Q: What would a binder look for on a protein whose surface offers a run of three valines in a row, flanked by a phenylalanine and a glycine?

A: The middle valine is the most distinctive feature of this site. It sits on a strand of the target, a DUF2190 family protein (the sequence may be only one domain of it), and its backbone is open to pairing with a visiting chain. The binder is a nanobody. Every structure and every outcome below is computed rather than measured: a model judges how good each interface looks, and whether any of these designs really binds is unknown.

Target sequence: MAMKTVKDSNLPIFVKQVEVPAGTKTGAFVVVGSIRGLAIQDARVGENGKSYVTVDTAAYIRIDGVAEAFAVGAPVYVKTDGSFTGTATGNTAVGYTDREKPAVAGKLFVQLTPGVTA

Starting nanobody sequence: EVQLLESGGGLVQAGDSLRLSCAASGRTSSIYAMGWFRQAPGKEREFVAAISWSGGTTYYADSVKGRFTISRDNAKNTVYLQMNSLKPEDTAIYYCAALTVLRLGGPYKPEGYNYWGQGTQVTVSS

Backbone model:
């Protein structure tokens, strides 16, 4: 499943640094609490010995190979295994899609929504 | 920080059962999943089982499906691995791990886990 930024937020206030496992690569979608997004660079070790990436929490992203259907405005969630779904129960909200997608493996476009999720 | 404490390992005979426990403490609200990995001498650490903290979704390696069951007790911040029909090839050090970052494939790979216990030995004799 490939993912990429279609449009960054162009606002530094939405760009956050988060601790991640060592070896995390550019383009990995990560969720740490209420902070989530695609890593815009490979993880780098900070002065404290921990690994960090930078994410744009309000980017507009594309996720390839999604089979589930989505209606315009549908919320998008990430599962524990890092895949994406329209099902809320047991999953972590990350944003919404502004485009209809049929139930065929294809591209899902997501507007990431920064902020605390319920 | 998350601290993990395993217990329940030991020496058993083939066909026996054993239950491992892993108690999590510290910042447990940051945990998305907990899992078990094992490492036999001369081999790489391999995935055994994982369970999501919310929703209770379970994940199993093919080699343990039908024999091992992972479960959790949210009140105690504890996960359990019930190991039935044990075989000599199950002999390994079993490690508990906590996943605090969601990413694709995370539950299956040791690189997806941020916190690790010190391990507990399971030995299955013929």
């Amino acid at each position: 499943m490939a993912m990429k930024t279609v449009k960054d937020s162009n606002l530094p206030i939405f760009v956050k640094q988060v601790e991640v496992p060592a070896g995390t690569k550019t383009g990995a979608f990560v969720v740490v609490g209420s902070i989530r997004g695609l890593a815009i660079q490979d993880a780098r070790v900070g002065e404290n010995g921990k690994s960090y990436v930078t994410v744009d929490t309000a980017a507009y992203i594309r996720i390839d190979g999604v089979a589930e259907a989505f209606a315009v405005g549908a919320p998008v969630y990430v599962k524990t295994d890092g895949s994406f779904t329209g099902t809320a129960t047991g999953n972590t909200a990350v944003g919404y899609t502004d485009r209809e997608k049929p139930a065929v493996a294809g591209k899902l476009f997501v507007q990431l929504t920064p902020g605390v999720t319920a | 920080e998350v601290q993990l404490l395993e217990s329940g390992g030991g020496l058993v005979q083939a066909g026996d059962s054993l239950r491992l426990s892993c108690a999590a403490s510290g910042r447990t609200s940051s945990i998305y999943a907990m899992g078990w990995f094992r490492q036999a001498p001369g081999k790489e650490r391999e995935f055994v089982a994982a369970i999501s903290w919310s929703g209770g979704t379970t994940y199993y390696a093919d080699s343990v499906k039908g024999r091992f069951t992972i479960s959790r007790d949210n009140a105690k911040n504890t996960v359990y691995l019930q190991m039935n029909s044990l075989k000599p090839e199950d002999t390994a050090i079993y490690y508990c791990a906590a996943l605090t970052v969601l990413r694709l494939g995370g539950p299956y790979k040791p690189e997806g886990y941020n916190y690790w216990g010190q391990g507990t030995q399971v030995t299955v004799s013929s």

Residues are numbered sequentially along each chain, not by an antibody scheme. The distinctive valine is V31 of the target, and V30 and V32 are its neighbours. In the modelled starting complex, the binder's long CDR3 loop does most of the work. L102 pairs backbone to backbone with V31 and rests its side chain on V31 and T80. V101 lies against V20, P21, V30 and V32, R103 hydrogen-bonds to T24, G105 pairs backbone to backbone with D81, and P107 sits on T80 and D81. Outside CDR3, the side chain of Y32 (CDR1) hydrogen-bonds to the backbone of G33, S52 (CDR2) contacts T80, and E1, at the start of the framework, forms a salt bridge with K50. This design is the first baseline, and each mutation is made on the best design so far.

Q: The first round makes one mutation in CDR3, L to V at position 104. In the baseline, L104 lightly touches the target's M1, F29, D81, G82 and S83. What does a shorter side chain do here?

A: The mutant is predicted to bind far worse, and the baseline stands. The model finds no placement of V104 that it trusts, so there are no new contacts to read. A likely reason is size: valine is smaller than leucine and may not reach what leucine reaches.

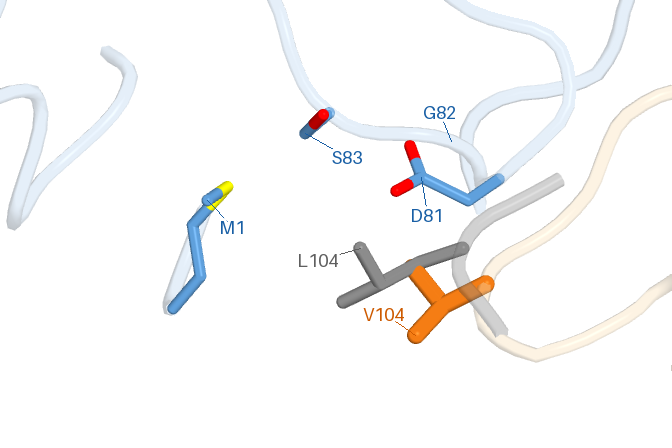
Close-up of L to V at position 104, with the old side chain in gray, the new one in orange and the target's M1, D81, G82 and S83 in blue. The close-ups each come from a single predicted structure, whose polar contacts are dashed; only those that persist from model to model count as bonds in the text.

Q: The next round keeps to the same residue but makes it L to P at position 104. The baseline is unchanged, so the old leucine has the same light contacts with M1, F29, D81, G82 and S83. Can proline take its place?

A: The modelled interface deteriorates by a large margin, and the mutation is dropped. Again the position of the new residue can't be relied on. Proline is compact and stiffens the chain, which probably suits this stretch of loop poorly.

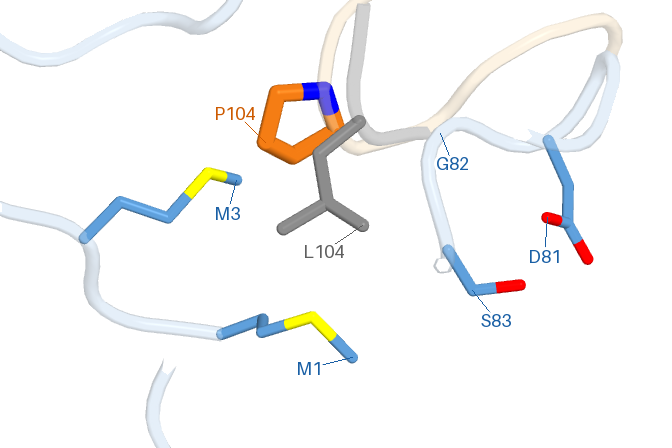
Close-up of L to P at position 104, with the target's M1, M3, D81, G82 and S83.

Q: Attention moves to CDR2, with S to Y at position 54. S54 sits at the edge of the interface, where its only neighbour on the target is G90, and that contact is faint. Does a large aromatic side chain find more to hold?

A: This variant is predicted to bind far worse, so S54 stays. The model gives no dependable position for Y54. Tyrosine is much bulkier than serine, and the likeliest explanation is that there is no room for it here.

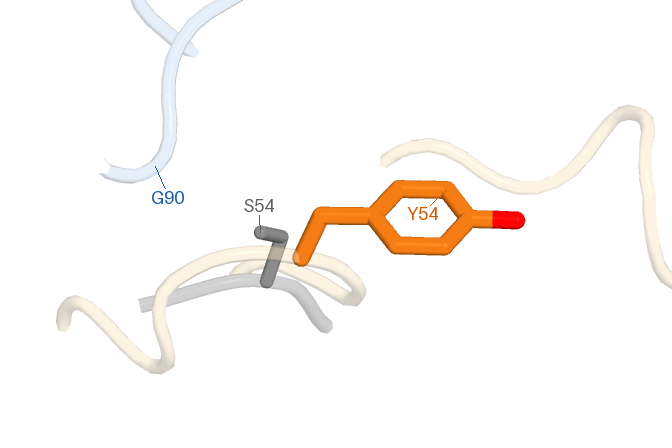
Close-up of S to Y at position 54, with the target's G90.

Q: Two CDR3 mutations come together in this round: L to I at position 104 and G to N at position 105. L104 has its light contacts around M1 and G82, while G105 uses its backbone to pair with the backbone of D81. What happens to the pair?

A: Predicted binding is worse, though not by the widest margin, and neither mutation is kept. Neither new residue is placed with confidence, so the contacts don't show which of the two is responsible.

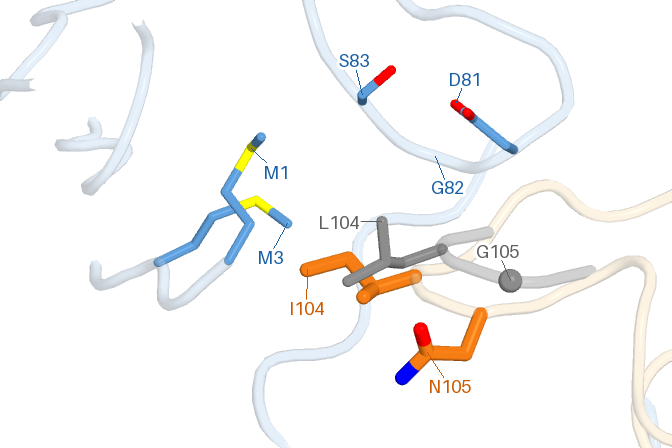
Close-up of L to I at position 104 and G to N at position 105, with the target's M1, M3, D81, G82 and S83.

Q: One half of that pair is now tested alone: L to I at position 104, with G105 left in place. Isoleucine is as large and as greasy as the leucine that touches M1, F29, D81, G82 and S83. Is that enough?

A: It isn't, according to the model: the variant is predicted to bind far worse, and the baseline holds. No trustworthy position emerges for I104. Since size and greasiness are matched, shape is the probable issue, because isoleucine branches right beside the backbone and leucine one carbon further out. This mutation is harmful by itself, and the drop is larger than when N105 came with it, so asparagine at 105 isn't shown to be at fault.

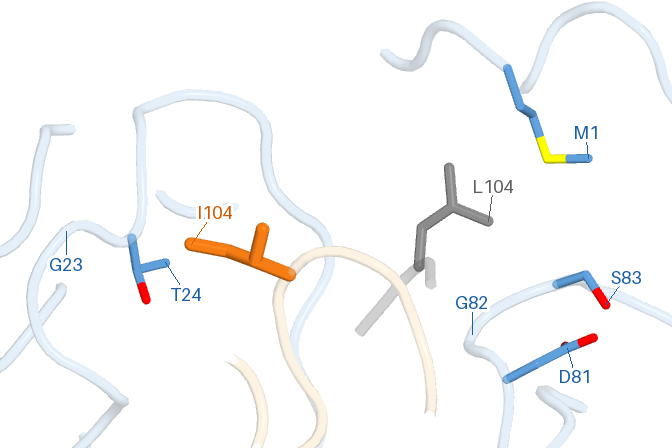
Close-up of L to I at position 104, the variant laid onto the earlier design's pose, with the target's M1, G23, T24, D81, G82 and S83.

Q: Further along CDR3, the mutation is P to L at position 107. P107 rests against the target's T80 and D81. Does a longer, more flexible side chain serve better?

A: The modelled interface improves, and L107 becomes part of the new baseline. Its own contacts with T80 and D81 actually loosen. The gains appear next door, where L102 now also reaches V78 and L104 settles against G82. Perhaps the loop sits better without the rigid proline, but the contacts at 107 alone don't explain the result.

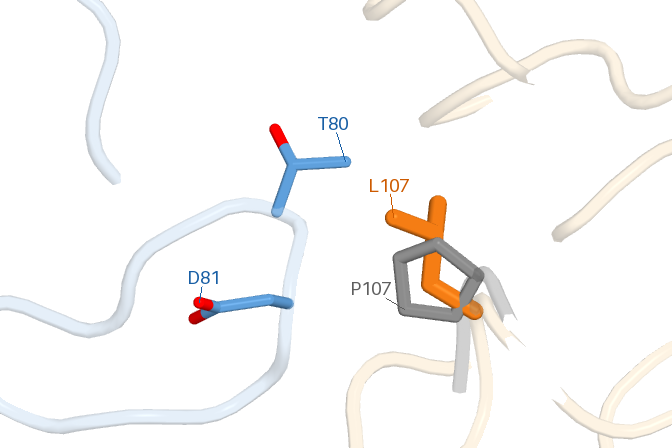
Close-up of P to L at position 107, with the target's T80 and D81.

Q: In CDR1, the mutation is A to L at position 33. A33 is small and makes only a slight contact with the target's T80. Would a bigger greasy side chain fill more of the interface?

A: The prediction is a much worse binder, and A33 is retained. The model can't place L33 reliably. Leucine is considerably larger than alanine, so crowding is a reasonable guess.

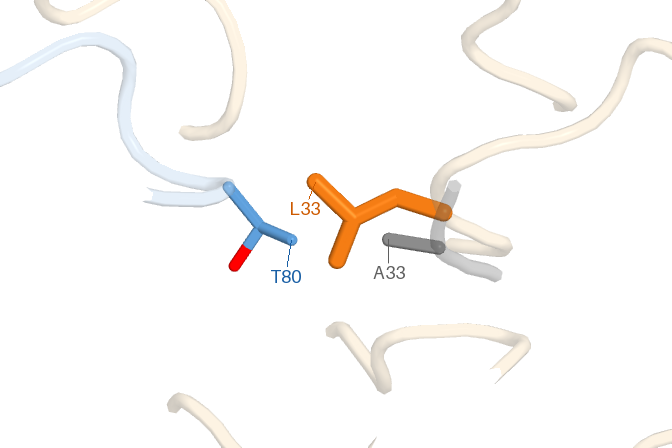
Close-up of A to L at position 33, with the target's T80.

Q: This round returns to the residue that pairs with D81, now with G to P at position 105. The glycine's contribution is a hydrogen bond between its backbone and that of D81. Can proline keep it?

A: Predicted binding falls sharply, and G105 remains. No firm position is found for P105. Proline has no backbone N–H and bends less freely than glycine, so it is probably a poor choice where the backbone does the bonding.

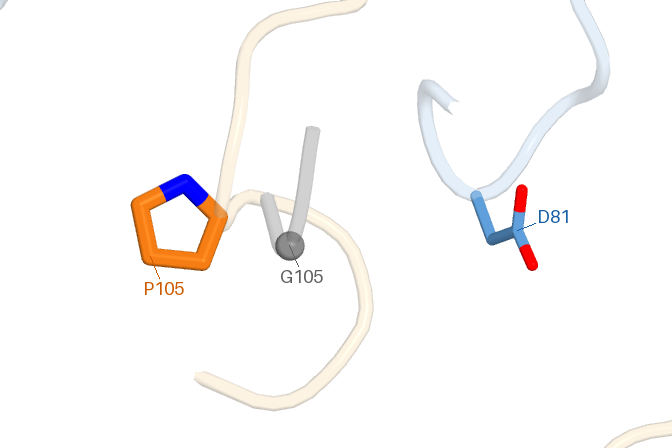
Close-up of G to P at position 105, with the target's D81.

Q: Back in CDR1, the mutation is Y to V at position 32. The side chain of Y32 hydrogen-bonds to the backbone of the target's G33, just past the three valines. What is left when a valine stands there?

A: The variant is predicted to bind worse, and Y32 stays. V32 of the binder only grazes T80, and the bond to G33 is gone. Elsewhere the binder's Y59 picks up a contact with T80, which evidently doesn't compensate. Valine's side chain can't hydrogen-bond, and that lost polar contact is the likely cost.

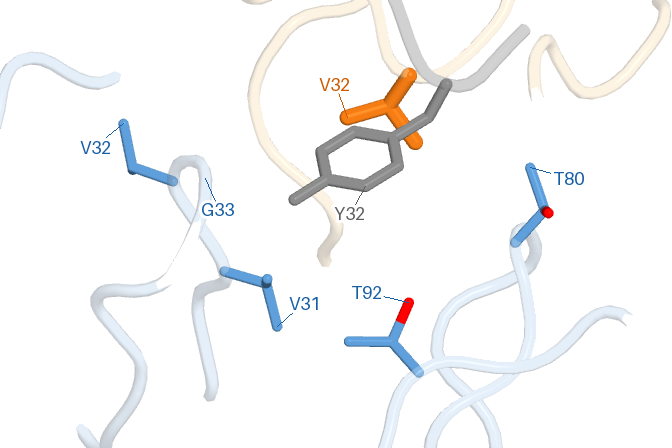
Close-up of Y to V at position 32, with the target's V31, V32, G33, T80 and T92.

Q: Another double change in CDR3 follows: G to N at position 105 and N to V at position 114. G105 pairs with D81 through its backbone, and N114, near the far end of the loop, loosely touches E19, V20 and P21. How do they do together?

A: The modelled interface improves, and both mutations are carried forward. N105 keeps the backbone bond to D81, while V114 lies firmly against V20 and P21. L107 now sits closely on T80 and Y115 gains a hydrogen bond to E19, although L104 loses its close contact with G82. A greasy valine plausibly suits V20 and P21 better than polar asparagine, but the two mutations aren't separated, so neither can claim the gain.

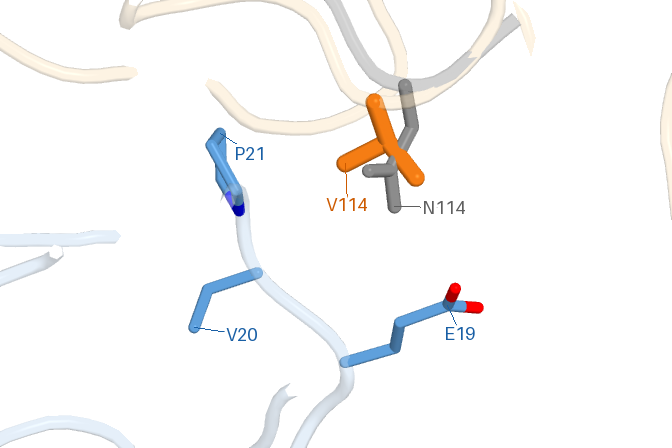
Close-up of N to V at position 114, with the target's E19, V20 and P21.

Q: The centre of CDR3 is next, with V to N at position 101 and L to T at position 102. V101 packs against V20, P21, V30 and V32. L102 pairs with the backbone of V31 and covers V31, V78 and T80. Can more polar residues stand in?

A: This double mutant is predicted to bind far worse, and the baseline is untouched. Neither N101 nor T102 has a position worth trusting. Both replacements put polar groups against a largely greasy surface, a likely reason for the loss, though the shares of the two can't be told apart.

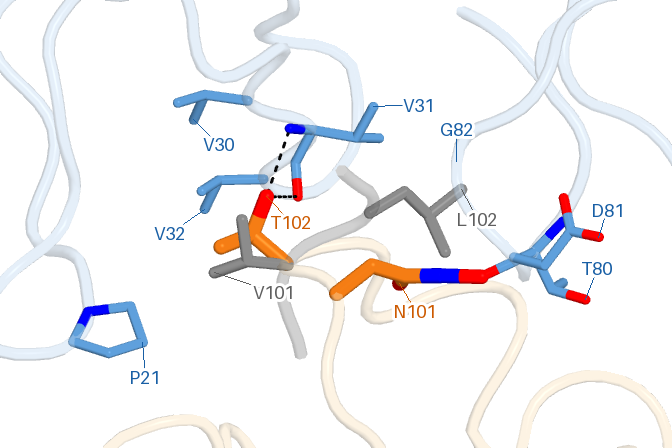
Close-up of V to N at position 101 and L to T at position 102, with the target's P21, V30, V31, V32, T80, D81 and G82.

Q: The mutation R to H at position 27 is in CDR1. R27 makes no lasting contact with the target. Does changing it matter?

A: Predicted binding is essentially unchanged, and R27 is kept in the baseline. H27 makes no lasting contact either, which fits a position that plays little part in the interface.

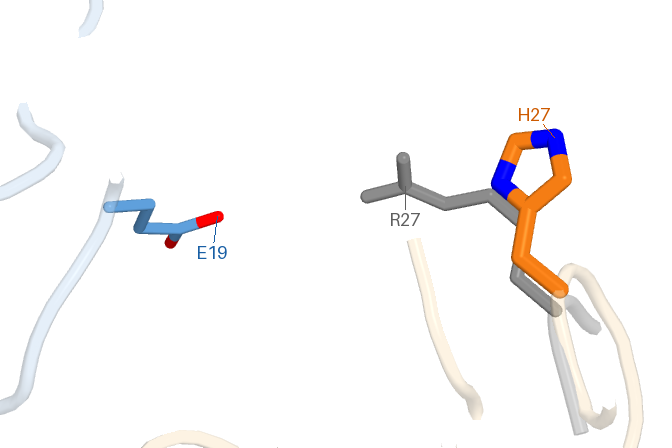
Close-up of R to H at position 27, with the target's E19.

Q: Now R to I at position 103, beside the central leucine of CDR3. The starting design's hydrogen bond to T24 is no longer seen in the current baseline, where R103 only brushes T24, F29, V30, D81 and G82. What does a greasy, uncharged side chain do in its place?

A: It is predicted to bind better, and I103 joins the baseline. The new side chain packs on P21 and V30. Both are nonpolar, so isoleucine probably suits them better than a charged arginine with only loose contacts.

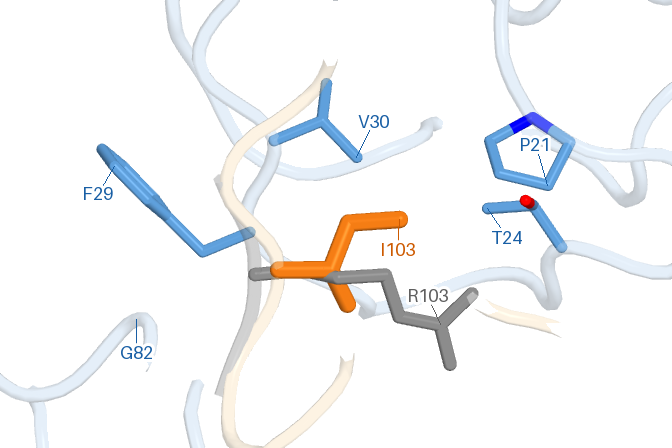
Close-up of R to I at position 103, with the target's P21, T24, F29, V30 and G82.

Q: Near the end of CDR3, the mutation is Y to W at position 113. Y113 has just a loose contact with the target's P21. Does a larger aromatic ring improve on it?

A: The modelled interface deteriorates, and Y113 stays. W113 has the same loose contact with P21, so the contacts don't explain the drop.

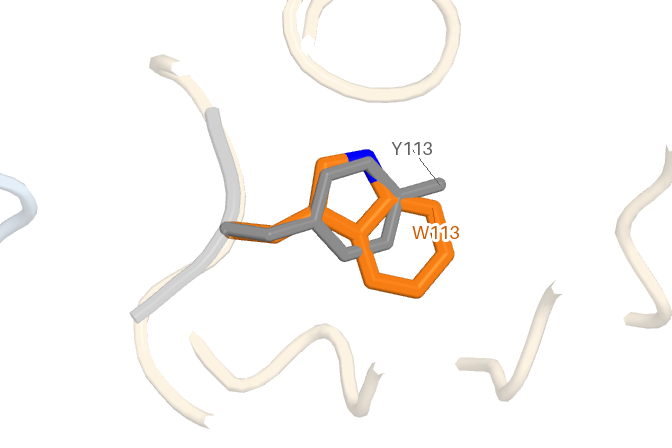
Close-up of Y to W at position 113, with no target residue close enough to be drawn.

Q: Two leucines change at once in this round: L to Y at position 102 and L to Y at position 104. L102 bonds to the backbone of V31 and covers V31, V78 and T80, while L104 now packs on M1, G82 and S83. Do two aromatic rings fit where the leucines were?

A: The pair is predicted to bind far worse, so both leucines remain. The model is unsure where either tyrosine goes. Tyrosine is larger than leucine and carries a polar hydroxyl, and either property could be the trouble. The round doesn't say which position suffers more.

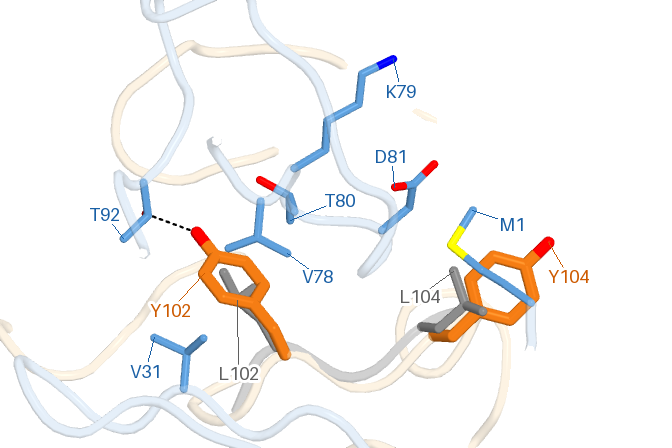
Close-up of L to Y at positions 102 and 104, with the target's M1, V31, V78, K79, T80, D81 and T92.

Q: The same two leucines are now made smaller: L to S at position 102 and L to A at position 104. The contacts at stake are those with V31, V78 and T80 for the first, and M1, G82 and S83 for the second. Can the loop manage with less?

A: Again the modelled interface deteriorates badly, and the leucines are kept. Neither S102 nor A104 is placed reliably. Both are much smaller than leucine, so lost greasy contact is the probable cause, with no way to divide it between them.

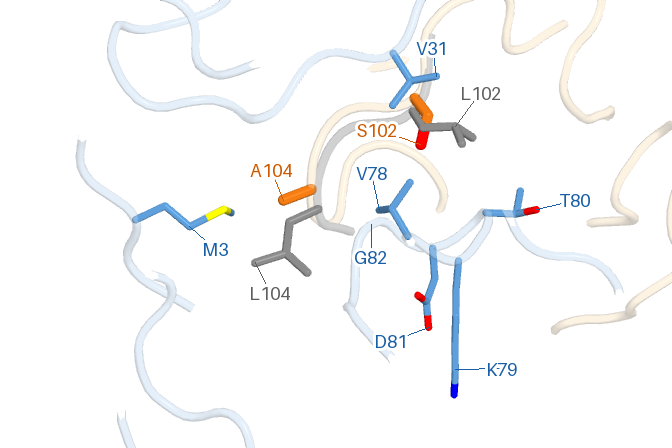
Close-up of L to S at position 102 and L to A at position 104, with the target's M3, V31, V78, K79, T80, D81 and G82.

Q: This round combines I to L at position 103 with G to E at position 106. I103 packs on P21 and V30, and G106 has a faint contact with D81. What do the two changes do?

A: Predicted binding is far worse, and neither is adopted. L103 still packs on P21 and V30, but E106 has no lasting contact and V101 loses its hold on V30. Glutamate brings a negative charge near the negative D81, which may contribute, but the mutations were not tested apart.

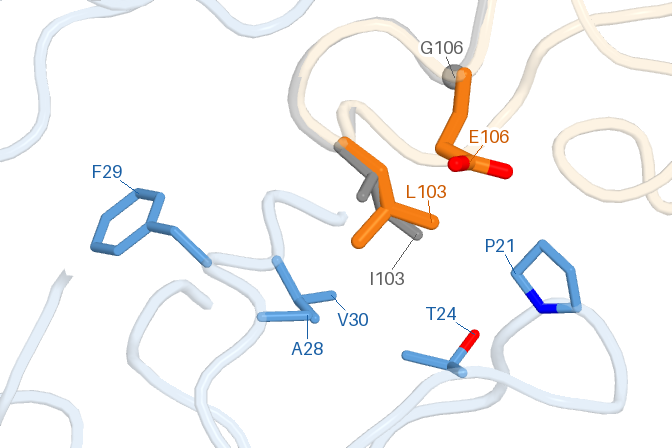
Close-up of I to L at position 103 and G to E at position 106, with the target's P21, T24, A28, F29 and V30.

Q: Which design is best overall, and how does it differ from the start?

A: It is the baseline carrying P to L at 107, G to N at 105, N to V at 114 and R to I at 103. It is predicted to bind far better than the starting design, and the model is moderately confident in its interface.

Final nanobody sequence: EVQLLESGGGLVQAGDSLRLSCAASGRTSSIYAMGWFRQAPGKEREFVAAISWSGGTTYYADSVKGRFTISRDNAKNTVYLQMNSLKPEDTAIYYCAALTVLILNGLYKPEGYVYWGQGTQVTVSS

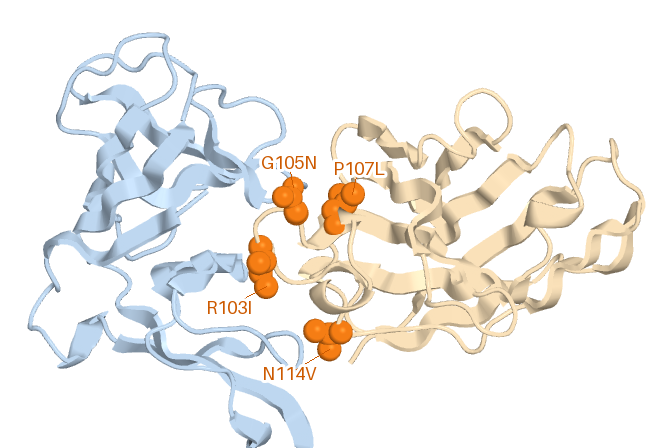
The whole final complex, with the target in pale blue, the binder in pale orange and the side chains that differ from the start as orange spheres.

Q: What, then, does this target want from a binder?

A: The predictions favor a CDR3 that lies along V31 and keeps greasy side chains on the surface around it. Leucine at 102 covers V31, V78 and T80, and every replacement tried there does far worse, though always alongside a second mutation. Valine at 101 fits V20, P21, V30 and V32, and its one polar replacement fails in company too. At 104 the evidence is firmer: valine, proline and isoleucine each do far worse alone, so leucine's particular shape seems to matter beside M1, G82 and S83.

Position 103 favors isoleucine over arginine, against P21 and V30; leucine there is untested by itself. Position 105 needs a residue that leaves its backbone free to pair with D81. Glycine and asparagine both do so, while proline is best avoided. Leucine is preferred to proline at 107, and valine at 114 looks promising against P21, though its gain came jointly with N105.

Outside CDR3, the predictions favor a tyrosine at 32, whose side chain can bond to the backbone of G33, and small residues at 33 and 54, where bulk is costly. The contacts of E1 with K50 and S52 with T80 persist to the end, but neither residue was varied, so their worth is untested. What to avoid is polar replacements in the middle of CDR3, bulky additions at the tight spots in CDR1 and CDR2, and, more tentatively, a negative charge near D81.